Nanobody changes against a DUF6471 domain protein

Target, a DUF6471 domain-containing protein from Pseudomonadota: MVDWYQVAGNVLRAELARQGISYRQLATLLAGIGVSETQRSIANKMSRGSFSFAFFLQCMRALGRMDFRVDLTDIS

Starting nanobody, the binder: QVQLVESGGGLVQAGGSLRLSCAASGRTSNLKIMGWFRQAPGKEREFVAAINLIGGSTYYADSVKGRFTISRDNAKNTVYLQMNSLKPEDTAVYYCAANPSVDVPFEKSEYVLYWGQGTQVTVSS

Folding the sequences together gives this model.
Amino acid sequence: MVDWYQVAGNVLRAELARQGISYRQLATLLAGIGVSETQRSIANKMSRGSFSFAFFLQCMRALGRMDFRVDLTDIS
Amino acid sequence: QVQLVESGGGLVQAGGSLRLSCAASGRTSNLKIMGWFRQAPGKEREFVAAINLIGGSTYYADSVKGRFTISRDNAKNTVYLQMNSLKPEDTAVYYCAANPSVDVPFEKSEYVLYWGQGTQVTVSS
């Protein structure tokens, strides 16, 4: 059975890893677009995987991703 | 995971010119904006100029408009600041800066992720 919360967290963590951006750095960027998050709150959201799609979109915008595609073929 | 290295600083007489360079290395393909800040002793770091790496739009602080020009090497991850008509009040450490998003305000140093080590510019009267 697929843990979709873990999948969601992994998708966002993978993008951070691709850019080499820490949770502290993400918090800095999010603050710049008016989204107040702490490093700890981000870590909790990533661990639980239950963050809103709005939060995901805020992260993509803060990270400069103008396009994003989720590849679900390797989910197991 | 971006490194920025400035060069070209030095001592110059008022009215003179100087060209700063900033070479970016590491994960540079994610960068969307680069630019320059400066900090005089005892003052806050202030925005000088920026260039959007997508499309090439440029932005300047009012205090340097018409005197400074920011540009980039299209083939390299290098940004330049041509500083003309230098004044003693331009004396500062100049820092290269970069971010992965143009939606994050670049003019505010608190939202800048990547910084160089700085290069000293001294303008004598």

The site is largely helical. The binder's CDR1 loop meets target Arg18 and Gln19, while CDR3 lies against target Gln25, Thr28, Leu29, Ala31, Gly32 and Arg61. Numbering is sequential along each chain. All structures and binding outcomes here are computed, not measured. Each candidate alters the parent sequence, the best nanobody so far, which is replaced only where stated.

In CDR1, Arg27 hydrogen-bonds to target Arg18's backbone and touches Gln19; in CDR3, Asp103 forms a salt bridge with target Arg61. Does Arg27Glu + Asp103Thr bind more tightly or loosely than the parent sequence?

Prediction: More loosely. Glu27 only grazes target Gly20, and Thr103 trades the salt bridge for a hydrogen bond to Arg61's backbone. Neighboring contacts also shift, and either change could be responsible.

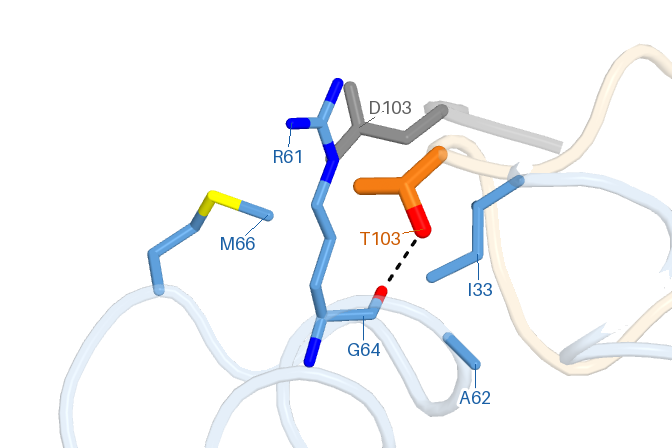
Asp103Thr near target Arg61, with the old side chain gray, the new one orange and target residues blue. Each close-up shows one of several predicted models, with close polar atoms joined by dashes; the text follows the consensus of the predictions, so the two can differ.

Lys32, in CDR1, brushes target Gly64. Which way does Lys32Tyr shift affinity?

Prediction: Sharply downward. No reliable pose emerges; perhaps a rigid ring fits poorly against this target loop.

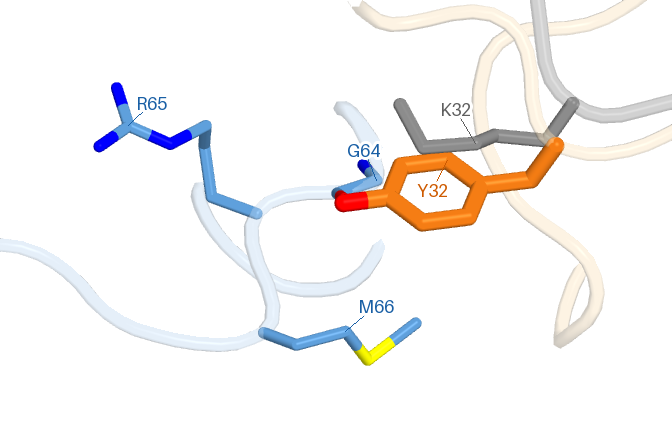
Lys32Tyr near target Gly64, Arg65 and Met66.

The binder's Ile33 has no steady target contact, while Asp103 pairs with target Arg61. Is binding impaired by Ile33Thr + Asp103Gly?

Prediction: Yes, severely. The complex cannot be modelled confidently. Glycine removes the salt bridge and may loosen CDR3, but the two effects cannot be separated.

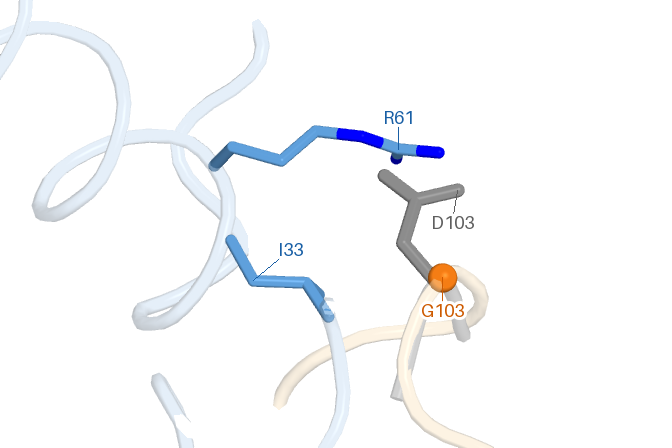
Asp103Gly near target Ile33 and Arg61.

Is Asp103Pro, alone at that salt-bridging position, a tighter or looser binder?

Prediction: Much looser, with no dependable pose. Proline loses the charge and restricts the backbone, possibly distorting CDR3.

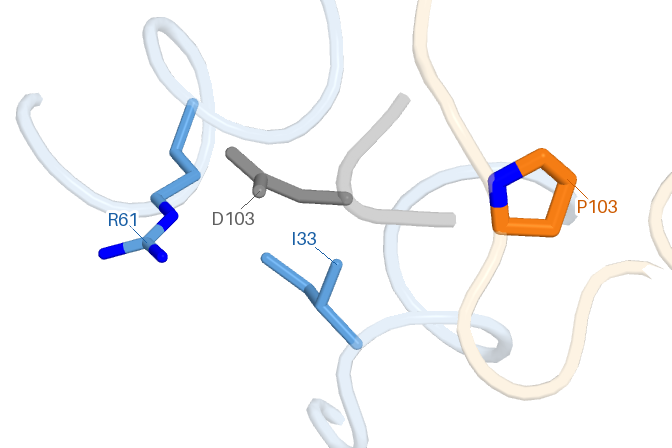
Asp103Pro, laid onto the parent's pose, near target Ile33 and Arg61.

In which direction does Asp103Phe, also replacing the partner of target Arg61, move affinity?

Prediction: Upward, and this candidate becomes the parent sequence. Phe103 rests against target Arg61, Gly64 and Met66, although binder Arg27 leaves target Gln19. Covering this patch with a broad ring apparently outweighs the salt bridge.

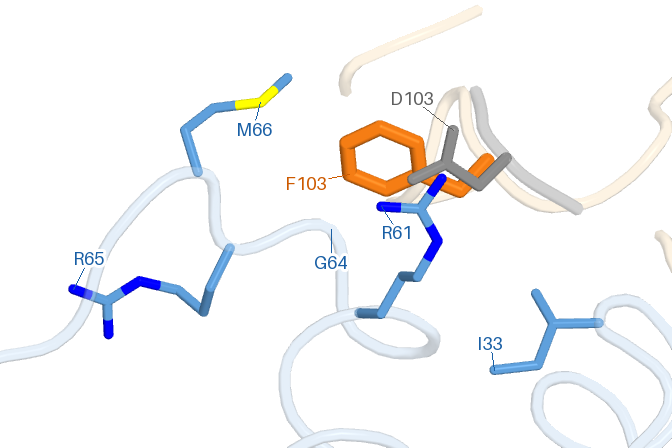
Asp103Phe near target Arg61, Gly64 and Met66.

Arg27 now bonds to target Ala17's backbone and touches Gly20; Pro100, in CDR3, sits against target Leu29. Does Arg27Ser + Pro100Tyr impair binding?

Prediction: Yes, badly. No convincing complex forms. Tyrosine may crowd the site or reshape the loop, though serine's share is unknown.

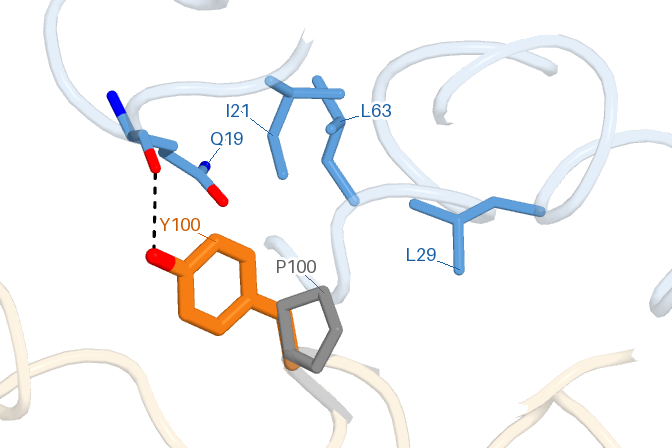
Pro100Tyr near target Gln19, Ile21, Leu29 and Leu63.

Asn30, in CDR1, hydrogen-bonds to target Arg18 and touches Gln19; Ile54, in CDR2, makes no lasting contact. Is Asn30Trp + Ile54Ser tighter or looser?

Prediction: Tighter, and both changes enter the parent sequence. Trp30 bonds to target Arg18's backbone and lies against Arg18 and Gln19, while Ser54 stays clear. Tryptophan's broad face could suit those long side chains, but neither change is tested alone.

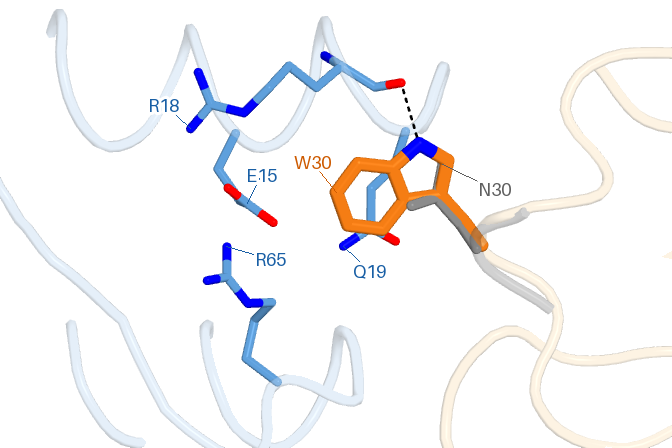
Asn30Trp near target Arg18 and Gln19.

Tyr111, in CDR3, covers target Ala31 and Gly32. How does Tyr111Ile shift affinity?

Prediction: Steeply downward, leaving no trustworthy pose. These small residues offer a flat helix surface, which a branched side chain probably covers less well than a ring.

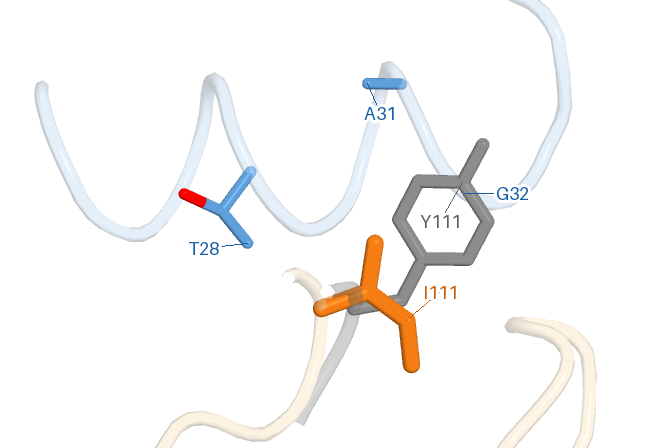
Tyr111Ile near target Thr28, Ala31 and Gly32.

Lys32 still only skims target Gly64. Is binding impaired by Lys32Gln?

Prediction: Not at all; it is enhanced, and Gln32 joins the parent sequence. Glutamine touches target Gly64 and hydrogen-bonds to its backbone. A slim, neutral amide seems to suit this loop better than lysine's charge or tyrosine's bulk.

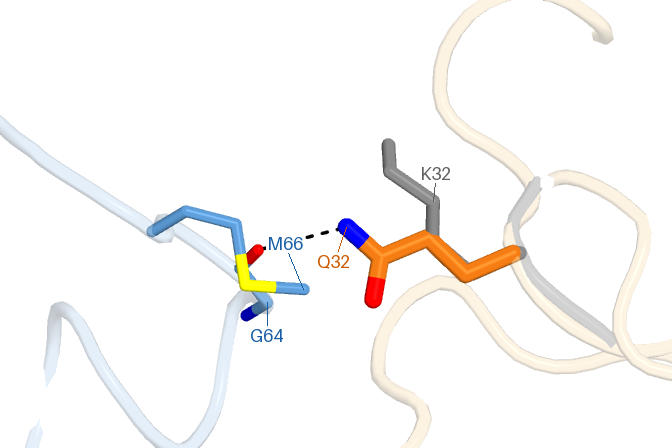
Lys32Gln near target Gly64 and Met66.

Phe103 spans target Arg61, Gly64 and Met66. Does Phe103Ile tighten or loosen binding?

Prediction: It loosens it greatly. Ile103 touches target Ile33 and Arg61 but misses Gly64 and Met66, and binder Ser101 loses its bond to target Gly64. The ring's shape and reach evidently matter beyond hydrophobicity.

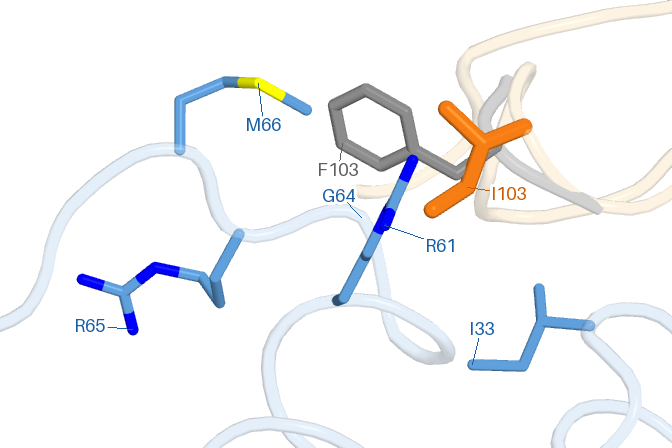
Phe103Ile near target Ile33, Arg61, Gly64 and Met66.

Ser101, in CDR3, hydrogen-bonds to the backbone of target Arg61 and Gly64 and touches Leu63. Where does Ser101Asp send affinity?

Prediction: Far downward, with the pose left uncertain. Backbone carbonyls at this helix end probably favor a hydrogen-bond donor and repel a carboxylate.

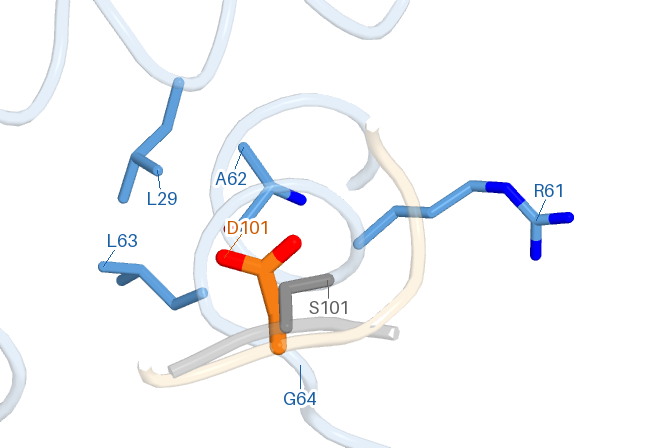
Ser101Asp, laid onto the parent's pose, near target Arg61, Leu63 and Gly64.

Does Ser101Phe, replacing the same hydrogen-bonding serine, impair binding?

Prediction: Yes, severely. No credible pose is found. Phenylalanine lacks the hydroxyl and is probably too large for the space.

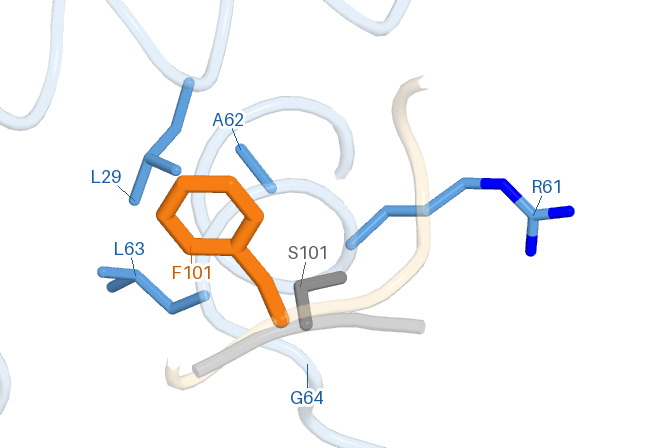
Ser101Phe, laid onto the parent's pose, near target Arg61, Leu63 and Gly64.

Arg27 bonds to the backbone of target Ala17 and Arg18 and touches Gly20; Tyr114, in CDR3, lightly meets target Gln19, Gly20, Ile21 and Gln25. Is Arg27Ile + Tyr114Leu tighter or looser?

Prediction: Looser. Neither new residue holds a steady contact, and either loss could explain the decline.

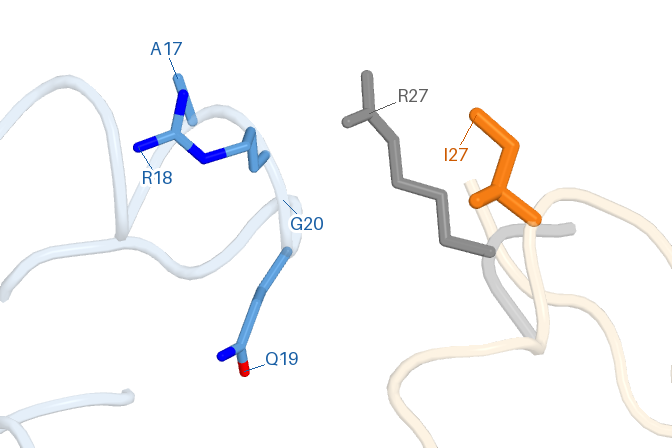
Arg27Ile near target Ala17, Arg18, Gln19 and Gly20.

Tyr111 lies over target Ala31 and Gly32. Which way does Tyr111Phe move affinity?

Prediction: Neither way; it is about unchanged, and the parent keeps tyrosine. Phe111 makes the same contacts. Given the isoleucine result, the ring appears important and the hydroxyl dispensable.

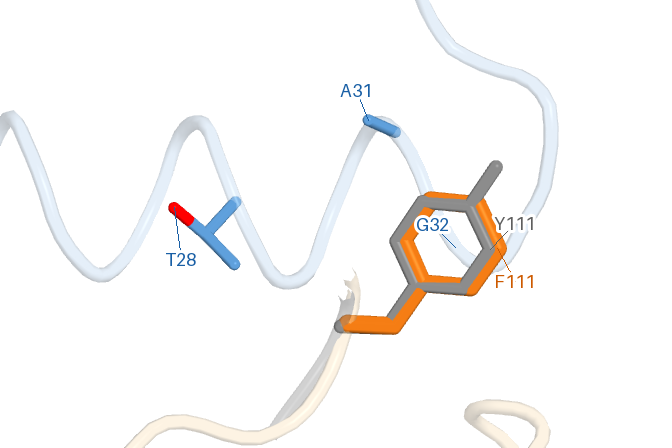
Tyr111Phe near target Thr28, Ala31 and Gly32.

Ser54, in CDR2, has no stable target contact. Is binding impaired by Ser54Arg?

Prediction: No, it is roughly preserved, and serine stays. Arg54 reaches target Met66, but this extra contact brings no evident benefit.

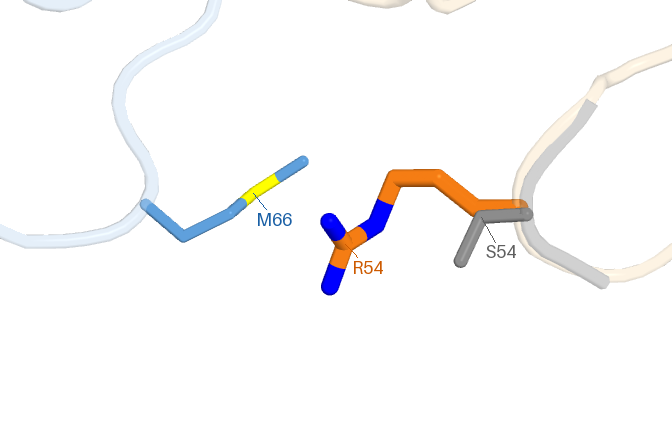
Ser54Arg near target Met66.

Ser101 bonds to target Arg61 and Gly64, while its neighbor Val102 grazes target Met66. Does Ser101Gly + Val102Ile bind more tightly or loosely?

Prediction: More loosely. Gly101 only brushes target Ala62, Leu63 and Gly64, and Ile102 still just grazes Met66. The lost hydrogen bonds are a plausible cause, though isoleucine may contribute.

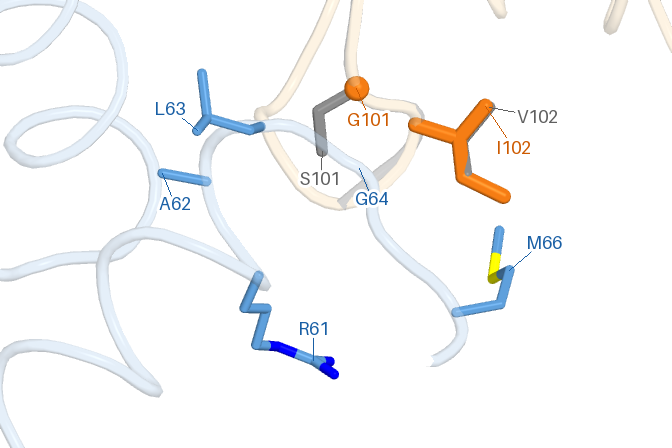
Ser101Gly + Val102Ile near target Arg61, Ala62, Leu63, Gly64 and Met66.

Arg27 bonds to target Ala17 and Arg18, and Trp30 lies against target Arg18 and Gln19. How does Arg27Leu + Trp30Asn shift affinity?

Prediction: Hardly at all, and the parent sequence stands. Leu27 skims target residues 18 to 20, while Asn30 hydrogen-bonds to Arg18, including its backbone, and touches Gln19. Neither arginine nor tryptophan seems essential, although opposing effects could cancel.

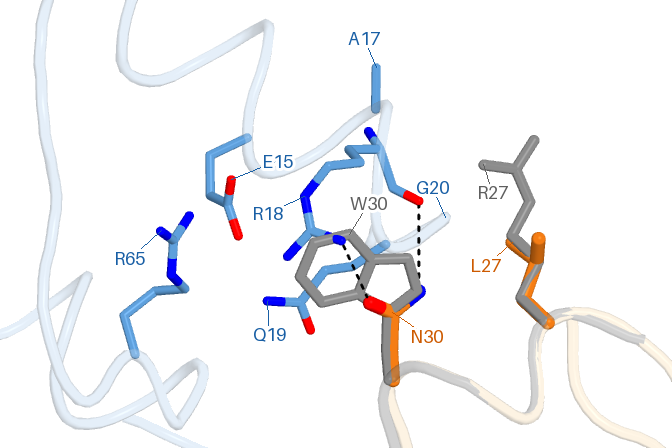
Arg27Leu + Trp30Asn near target Ala17, Arg18, Gln19 and Gly20.

The best design overall carries Asn30Trp + Lys32Gln + Ile54Ser + Asp103Phe. It has a confidently modelled interface and is predicted to bind far better than the starting nanobody.

Final sequence: QVQLVESGGGLVQAGGSLRLSCAASGRTSWLQIMGWFRQAPGKEREFVAAINLSGGSTYYADSVKGRFTISRDNAKNTVYLQMNSLKPEDTAVYYCAANPSVFVPFEKSEYVLYWGQGTQVTVSS

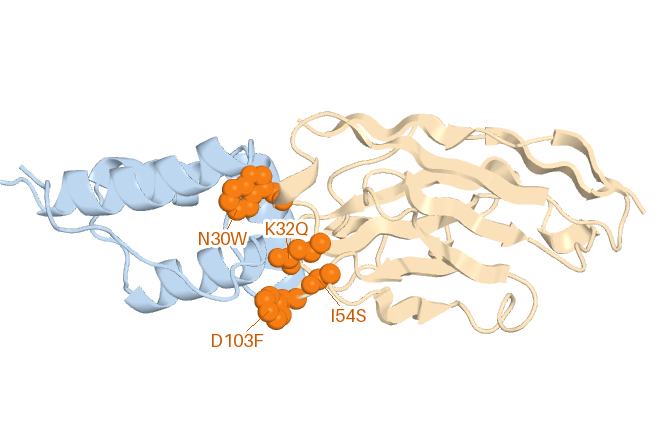
The final complex, with the target pale blue, the binder pale orange and side chains that differ from the start as orange spheres.

The predictions favor a binder that grips the target from Arg61 to Met66 with three kinds of side chain: an aromatic ring at binder position 103, a small hydroxyl at 101 and a neutral amide at 32. The latter two hydrogen-bond to the target's backbone. They also favor a ring at 111, tyrosine or phenylalanine, over target Ala31 and Gly32. Binder Pro100, Val104, Pro105 and Leu113 supply nonpolar packing along the same helix, though none is tested alone. Positions 27, 30 and 54 appear more tolerant, with either tryptophan or asparagine at 30 engaging target Arg18.

The predictions disfavor isoleucine in place of either ring, proline at 103, tyrosine at 32, and negative charge or bulk at 101.